# Mutating a nanobody against a BlaI/MecI/CopY family regulator

The starting design is a 114-residue nanobody that sits across helices, a strand and nearby loops of its target, a BlaI/MecI/CopY family transcriptional regulator from a Candidatus Bathyarchaeota archaeon. Every structure and every verdict on binding here is computed, not measured.

Target sequence: MSSLPFVLDPNKTGFEKVLQDYQIAALKVVWKSKDGGLTSRDVYLQSMEDLEGVRTISRASIINFLNSMCVEGVLSYVEETCKGGTRRRYSPVLNEEGYMKYIARSVIESLLKDFPEQTVEALRESSWLKSGRHFRALTITY

Starting nanobody: QVQLVESGGGLVQAGGSLRLSCAASGSISSFKLAGWYRQAPGKQRELVAAILNIGLINYADSVKGRFTLSRDNAKNTVYLQMNSLKPEDTAVYYCNVTAGRQYWGQGTQVTVSS

The predicted pose of the binder on its target:
């Protein structure tokens, strides 16, 4: 049993490897936010706008997703006072690039935990790494 | 049941340094996230620096190169080393930890005078 914080589908592309379409829309809305983040209502309305013509989503689905991302540390929230009580304002802990790193690092660390030598060897033999395409941004010690 | 106690705040001249500490109480064996937020008067609380349990560290652009986040797992303590402080760093700094749920400290004041 993997300790991954998500289910990975290697047959999908991009963020669809780990997220559904409405979840990607919600994260992109939060990542684009400025000056202290967005309420769940803000995220819901903007996600519905971004998904116009594709499908509809429930506000409960958005709230549940935002809260799960806070449990995972990808997002955070602060509570703020409003008329009638409190509400949550969500903001990124990781931006989009940070989330890409989160996915990659989570998978690699999970594999290293169970298959350390095989994981290192697979990385050494990767044609992507051998090509030097990412050399400036990545150094791997064999 | 995690309680967070910040310390190390205070008044410092521009260009100076401070080290903030956040001591966690309770039975934390690992954090999903530990970090620092800050809130200046009239502004919303913003992320300063965070470390995830997978070792990924994120800094706000405004503090990169000047602030260093670290943690001591044996002491359940998170540190923020703040160098080259500027007046715009003046704020209340809050420790934030995620361990099943989100926890916040009461905050420690940092004031940077010119």
């Amino acid at each position: 049993m993997s300790s991954l914080p998500f289910v990975l589908d290697p047959n999908k592309t991009g963020f669809e490897k780990v997220l559904q379409d409405y979840q990607i829309a919600a994260l992109k809305v939060v990542w684009k936010s400025k000056d202290g983040g967005l309420t769940s209502r803000d995220v819901y309305l903007q996600s519905m706008e971004d998904l116009e013509g594709v499908r509809t989503i429930s506000r409960a689905s958005i709230i549940n997703f935002l809260n799960s991302m806070c449990v995972e540390g990808v997002l955070s929230y602060v509570e703020e006072t409003c008329k009638g009580g409190t509400r949550r304002r969500y903001s990124p802990v990781l931006n989009e690039e940070g989330y890409m790193k989160y996915i990659a690092r989570s998978v690699i660390e999970s594999l290293l935990k169970d298959f350390p030598e095989q994981t290192v060897e697979a990385l050494r033999e990767s044609s992507w790494l051998k090509s030097g395409r990412h050399f400036r941004a990545l150094t791997i010690t064999y | 049941q995690v309680q967070l106690v910040e310390s190390g705040g205070g008044l410092v001249q521009a260009g100076g340094s401070l080290r903030l500490s956040c001591a966690a109480s309770g039975s934390i064996s690992s954090f999903k996230l530990a970090g620092w937020y800050r809130q200046a008067p009239g502004k919303q609380r913003e992320l300063v620096a965070a470390i995830l349990n997978i070792g990924l560290i994120n800094y706000a652009d405004s503090v990169k190169g000047r602030f260093t986040l670290s943690r001591d797992n044996a002491k359940n303590t998170v540190y923020l080393q703040m160098n080259s402080l500027k007046p715009e760093d003046t704020a209340v700094y809050y420790c934030n930890v995620t361990a099943g749920r989100q926890y916040w400290g009461q905050g420690t004041q940092v004031t940077v005078s010119s």

Numbering runs sequentially along each chain and follows no antibody scheme. In the nanobody's CDR2, Leu52, Ile54 and Leu56 cover a patch formed by target Leu94, Lys101, Tyr102 and Arg105, while Asn58 hydrogen-bonds to the backbone of target Val93. CDR1 meets target Glu72, Gly73 and Val93, and CDR3 reaches target Val71, Ser76 and Tyr77. The framework joins in through Tyr37, Gln44, Arg45 and Leu47. Each mutant is compared with its parent, the best design so far.

1. Problem: Thr98 in CDR3 rests against target Val71. What does T98P do? Solution: Predicted binding is weaker, and the parent stays. The mutant cannot be placed reliably, but proline restricts the backbone and removes its amide hydrogen, which may distort CDR3.

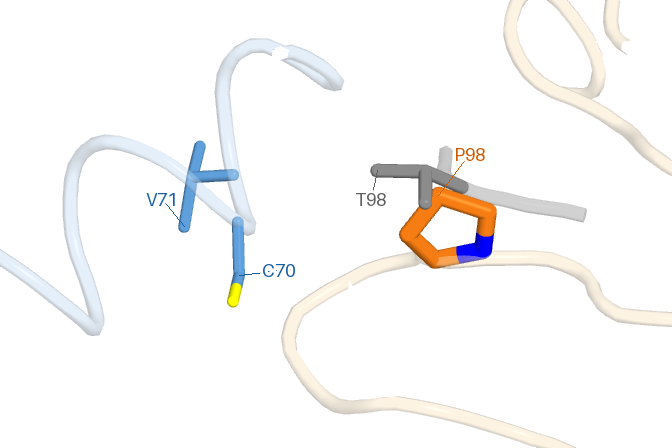
T98P beside target Cys70 and Val71, with the old side chain in gray, the new one in orange and target residues in blue. Here and below, any dashes link polar atoms that lie close in one sampled model; the description keeps to bonds found in a majority of the models.

2. Problem: Leu56 in CDR2 touches target Leu94, Lys101 and Tyr102. How does the more flexible chain of L56M fare? Solution: It ranks about level with the parent and is not kept. Methionine holds on to target Lys101 and Tyr102 while trading Leu94 for Gly98 and Arg105, apparently an even exchange.

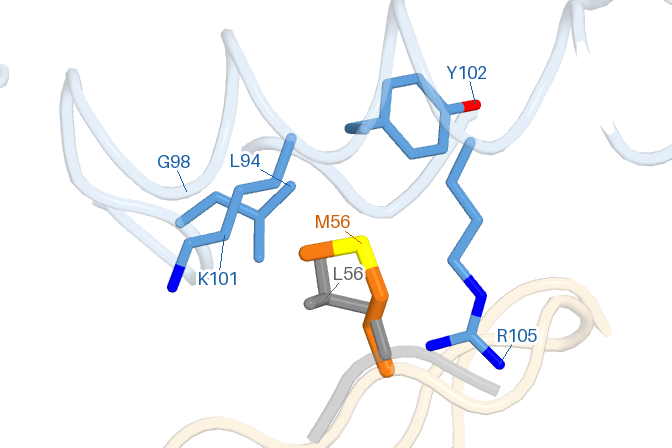
L56M with target Leu94, Gly98, Lys101, Tyr102 and Arg105.

3. Problem: L56I moves the branch point of the same leucine, next to target Leu94, Lys101 and Tyr102. Does the shape matter? Solution: Predicted affinity is essentially unchanged, so leucine remains. Isoleucine touches target Lys101, Tyr102 and Arg105, which suggests that a similarly sized nonpolar chain can do without the Leu94 contact.

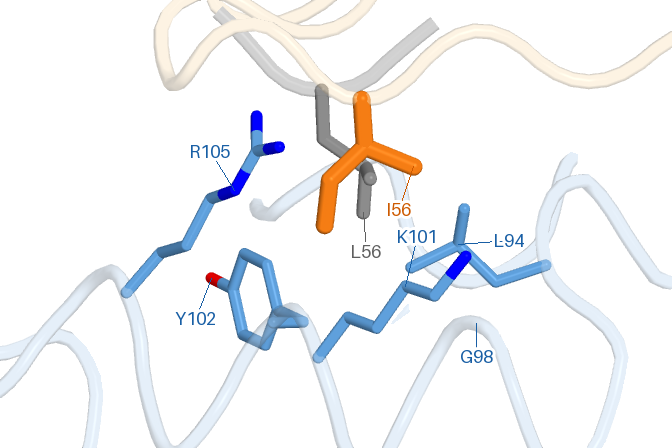
L56I with target Leu94, Gly98, Lys101, Tyr102 and Arg105.

4. Problem: Leu33 in CDR1 lies against target Gly73 and Val93. What happens with L33F? Solution: Computed binding drops sharply, and the mutation is discarded. There is no trustworthy model of its contacts. Glycine lets a partner come very near the target backbone, so there may be too little room for a rigid ring.

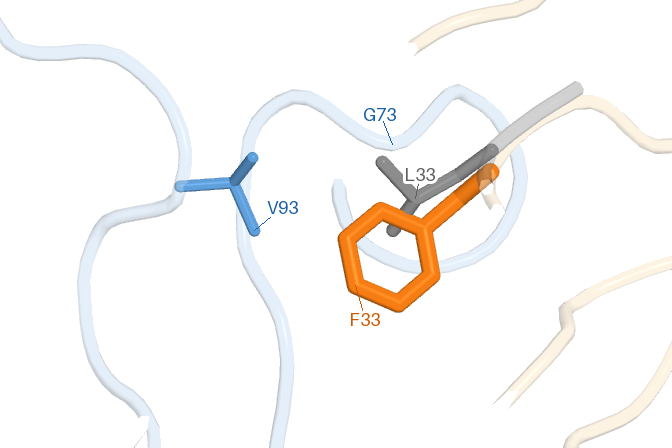
L33F beside target Gly73 and Val93.

5. Problem: Asn96 in CDR3 only grazes target Ser76. Does shortening it with N96S change anything? Solution: The ranking hardly moves, and the parent is retained. Ser96 makes no lasting contact with the target, and nanobody Gln102 now leans on target Ser76 without hydrogen-bonding to it. That bond seems to count for little.

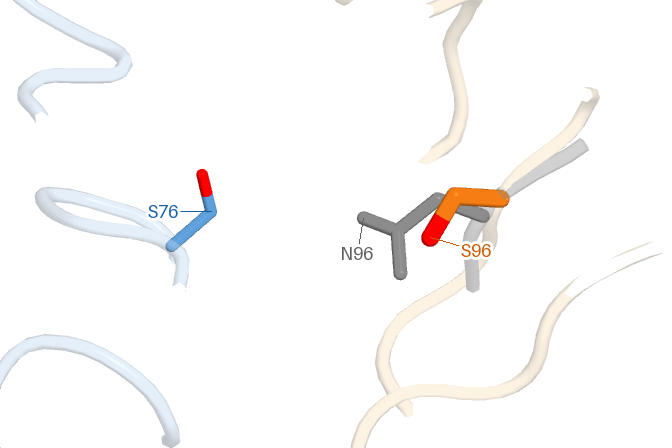
N96S near target Ser76.

6. Problem: Gln102 in CDR3 hydrogen-bonds to target Ser76 and to the backbone of Tyr77, and also lies against that tyrosine. What does Q102R bring? Solution: The mutant ranks far lower, so glutamine stays. Its placement is uncertain. Arginine is longer, is charged and cannot accept hydrogen bonds with its side chain, so it may suit this strand poorly.

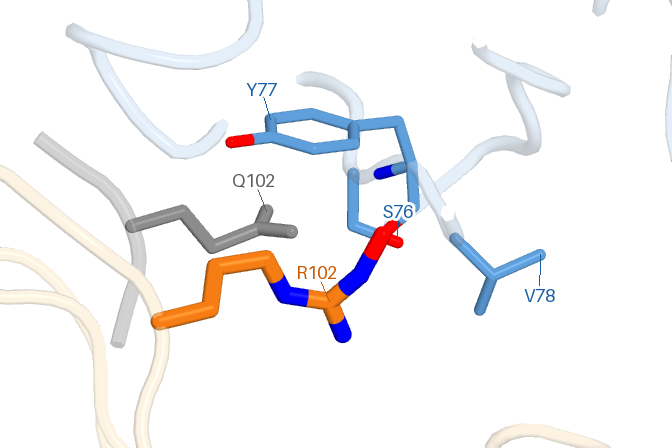
Q102R with target Ser76, Tyr77 and Val78.

7. Problem: Ser29 in CDR1 has no persistent contact with the target. What follows when S29A removes its hydroxyl? Solution: Predicted binding holds roughly steady, and the mutation is not carried forward. Alanine also stays clear of the target, and the hydroxyl appears dispensable.

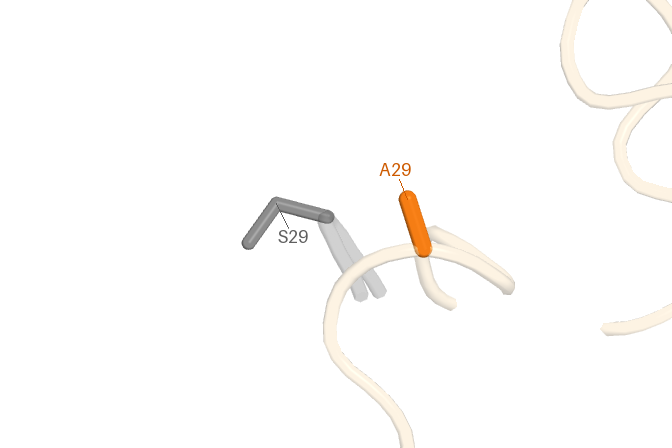
S29A, with the old binder laid onto the new pose and no target residue close enough to draw.

8. Problem: Nanobody Leu56 spans target Leu94, Lys101 and Tyr102. How does trimming it with L56V turn out? Solution: Predicted affinity falls, and leucine is kept. Valine touches target Lys101 and Arg105 but neither Leu94 nor Tyr102, while nanobody Leu52 picks up target Gly73. Methionine and isoleucine gave up Leu94 without penalty, so losing Tyr102 is the likelier cause.

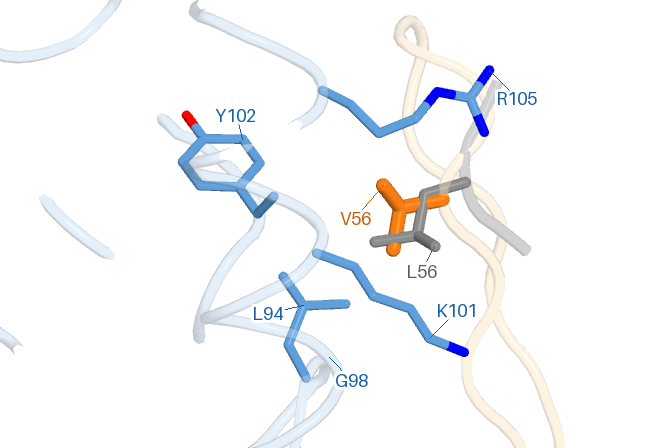
L56V with target Leu94, Gly98, Lys101, Tyr102 and Arg105.

9. Problem: Leu52 in CDR2 nestles against target Leu94 and Tyr102. What is the effect of L52R? Solution: Predicted binding is much weaker, and the parent stands. No dependable pose emerges. A plausible reason is the cost of stripping water from a charged group to fit it into a largely nonpolar spot.

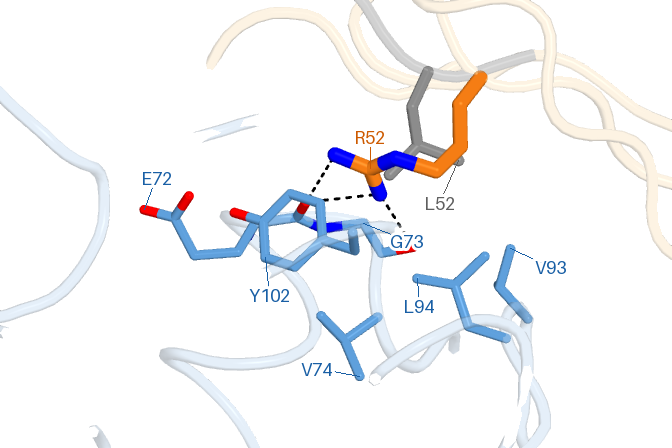
L52R among target Glu72, Gly73, Val74, Val93, Leu94 and Tyr102.

10. Problem: Asn53 in CDR2 makes no stable contact with the target. What does a negative charge, through N53D, do there? Solution: Computed binding goes up, and this mutant becomes the parent. Asp53 has no regular partner on the target either, and nanobody Lys32 loses its salt bridge to target Glu72. The contacts do not explain the gain, though an effect on loop shape or overall charge is possible.

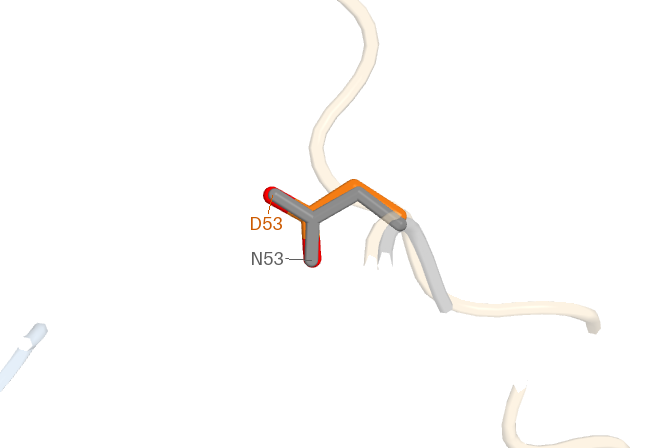
N53D, with no target residue near enough to be shown.

11. Problem: Nanobody Thr98 sits on target Val71. How does the larger, nonpolar chain of T98I compare? Solution: It ranks about the same, so threonine stays. Isoleucine keeps the Val71 contact, and nanobody Gln44 recovers a hydrogen bond to the backbone of target Gly36 that the starting design had. Extra bulk may offset any benefit of the more hydrophobic surface.

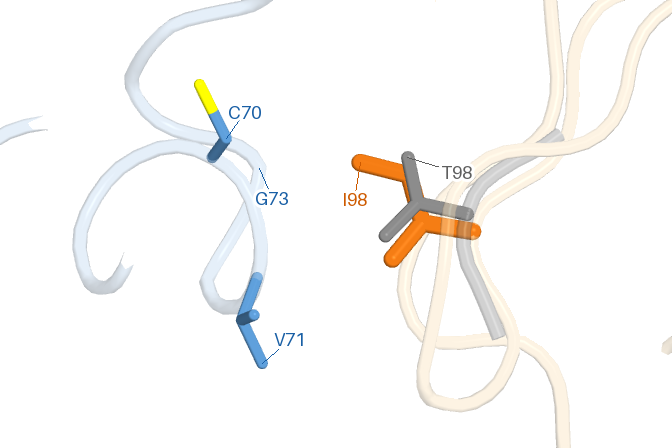
T98I beside target Cys70, Val71 and Gly73.

12. Problem: In the current parent, Leu56 contacts target Lys101 and Tyr102. What does L56F make of this patch? Solution: The mutant ranks lower and is set aside. Phenylalanine touches only target Lys101. Like valine it loses Tyr102, which supports the idea that this contact is the one position 56 needs.

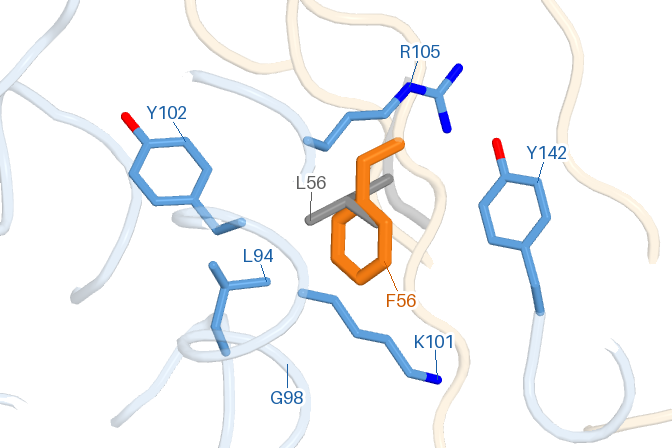
L56F with target Leu94, Gly98, Lys101, Tyr102, Arg105 and Tyr142.

13. Problem: Nanobody Leu33 meets target Gly73 and Val93. What about L33Y, a ring with a hydroxyl? Solution: Predicted affinity falls steeply, and leucine remains. Tyrosine touches the same target residues, so the contacts alone do not account for the drop. Taken with L33F, the result suggests that an aromatic ring crowds this site.

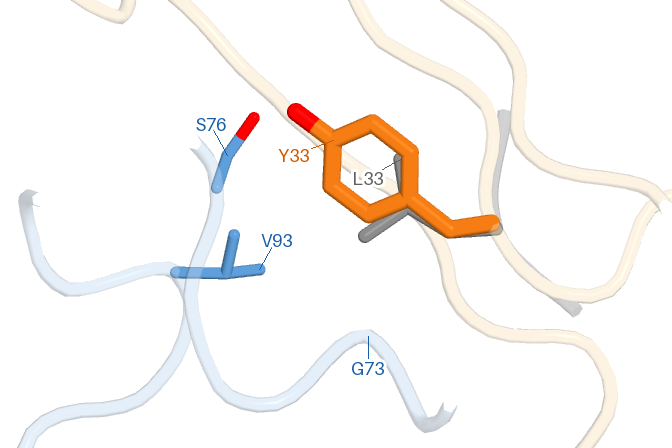
L33Y near target Gly73, Ser76 and Val93.

14. Problem: The parent's Gln102 lies along target Tyr77 and hydrogen-bonds to its backbone. How does Q102W do? Solution: Computed binding goes down, and the mutation is dropped. Tryptophan spreads over target Ser76, Tyr77 and Val93 and hydrogen-bonds to the backbone of Cys70 instead. The broader contact apparently cannot replace the fit of glutamine's amide to the Tyr77 backbone.

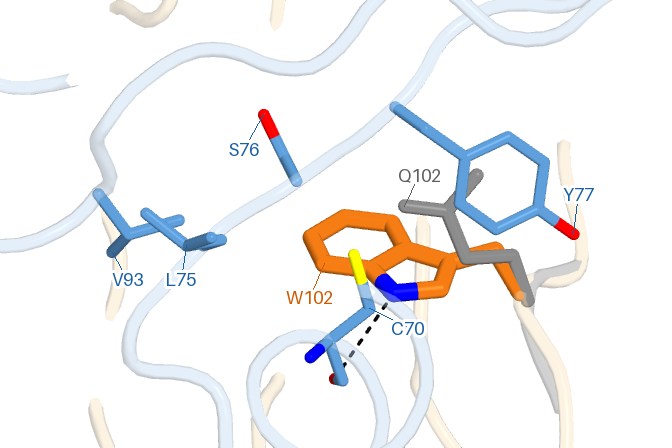
Q102W with target Cys70, Leu75, Ser76, Tyr77 and Val93.

15. Problem: Nanobody Leu52 now touches target Gly73, Leu94 and Tyr102. What comes of L52F? Solution: Predicted binding is stronger, and L52F joins N53D in the parent. The ring keeps those contacts and adds target Val93. Nanobody Lys32 also settles against target Tyr102 and hydrogen-bonds to it, while nanobody Ile54 reaches target Ser106. Phenylalanine probably fills this nonpolar site more fully, without the charge that arginine brought.

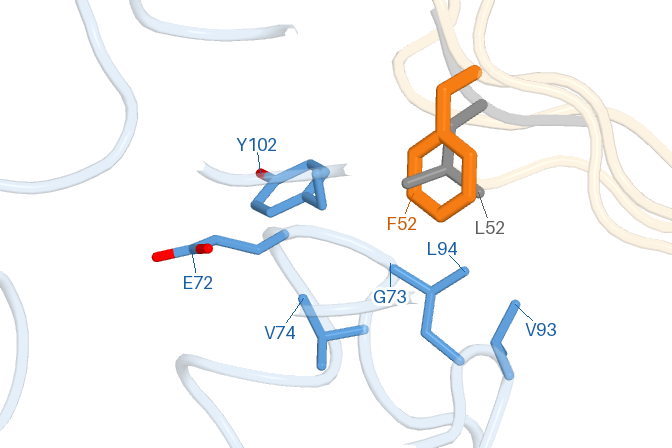
L52F among target Glu72, Gly73, Val74, Val93, Leu94 and Tyr102.

16. Problem: Nanobody Thr98 still rests on target Val71. What happens when T98V swaps its hydroxyl for a methyl group? Solution: Predicted affinity rises, and the mutation is kept. Valine retains the Val71 contact, although nanobody Leu33 loses touch with target Val93. Valine may offer a nonpolar match without isoleucine's extra bulk, but the two were tried in different parents, so the comparison is tentative.

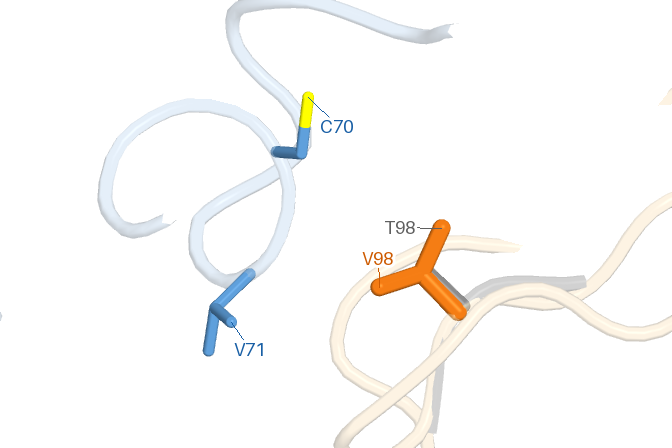
T98V beside target Cys70 and Val71.

The best design carries L52F/N53D/T98V. It ranks far higher than the start, and its interface is predicted with confidence.

Final nanobody: QVQLVESGGGLVQAGGSLRLSCAASGSISSFKLAGWYRQAPGKQRELVAAIFDIGLINYADSVKGRFTLSRDNAKNTVYLQMNSLKPEDTAVYYCNVVAGRQYWGQGTQVTVSS

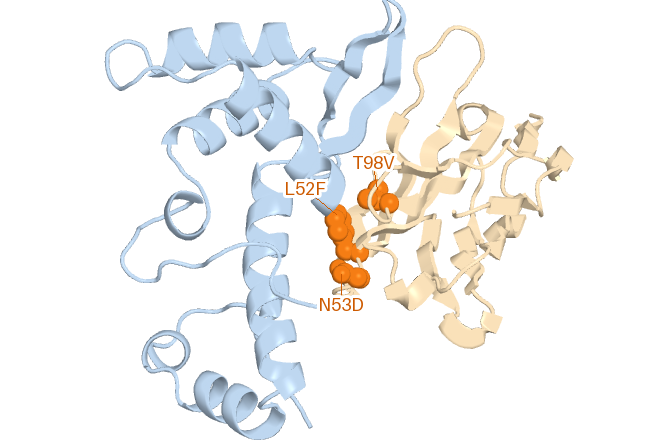
The whole final complex, with the target in pale blue, the nanobody in pale orange and the side chains changed by L52F/N53D/T98V as orange spheres.

What does this target want from a binder? The predictions favor nonpolar CDR2 side chains around target Leu94 and Tyr102: phenylalanine at nanobody position 52, and at 56 a medium-sized aliphatic chain that reaches Tyr102, whether leucine, methionine or isoleucine. They also favor leucine at 33 against target Gly73, a compact valine at 98 against target Val71, and glutamine at 102 to hydrogen-bond with the backbone of target Tyr77. Aspartate is preferred at 53, for reasons the contacts leave open. Nanobody Lys32, Tyr37, Gln44, Leu47, Ile54 and Asn58 complete the modelled interface, though none was varied.

The predictions argue against aromatic rings at 33, valine or phenylalanine at 56, arginine at 52, proline at 98, and arginine or tryptophan at 102. Bulk has to be judged site by site, since the same leucine-to-phenylalanine swap raises predicted affinity at 52, lowers it at 56 and lowers it sharply at 33.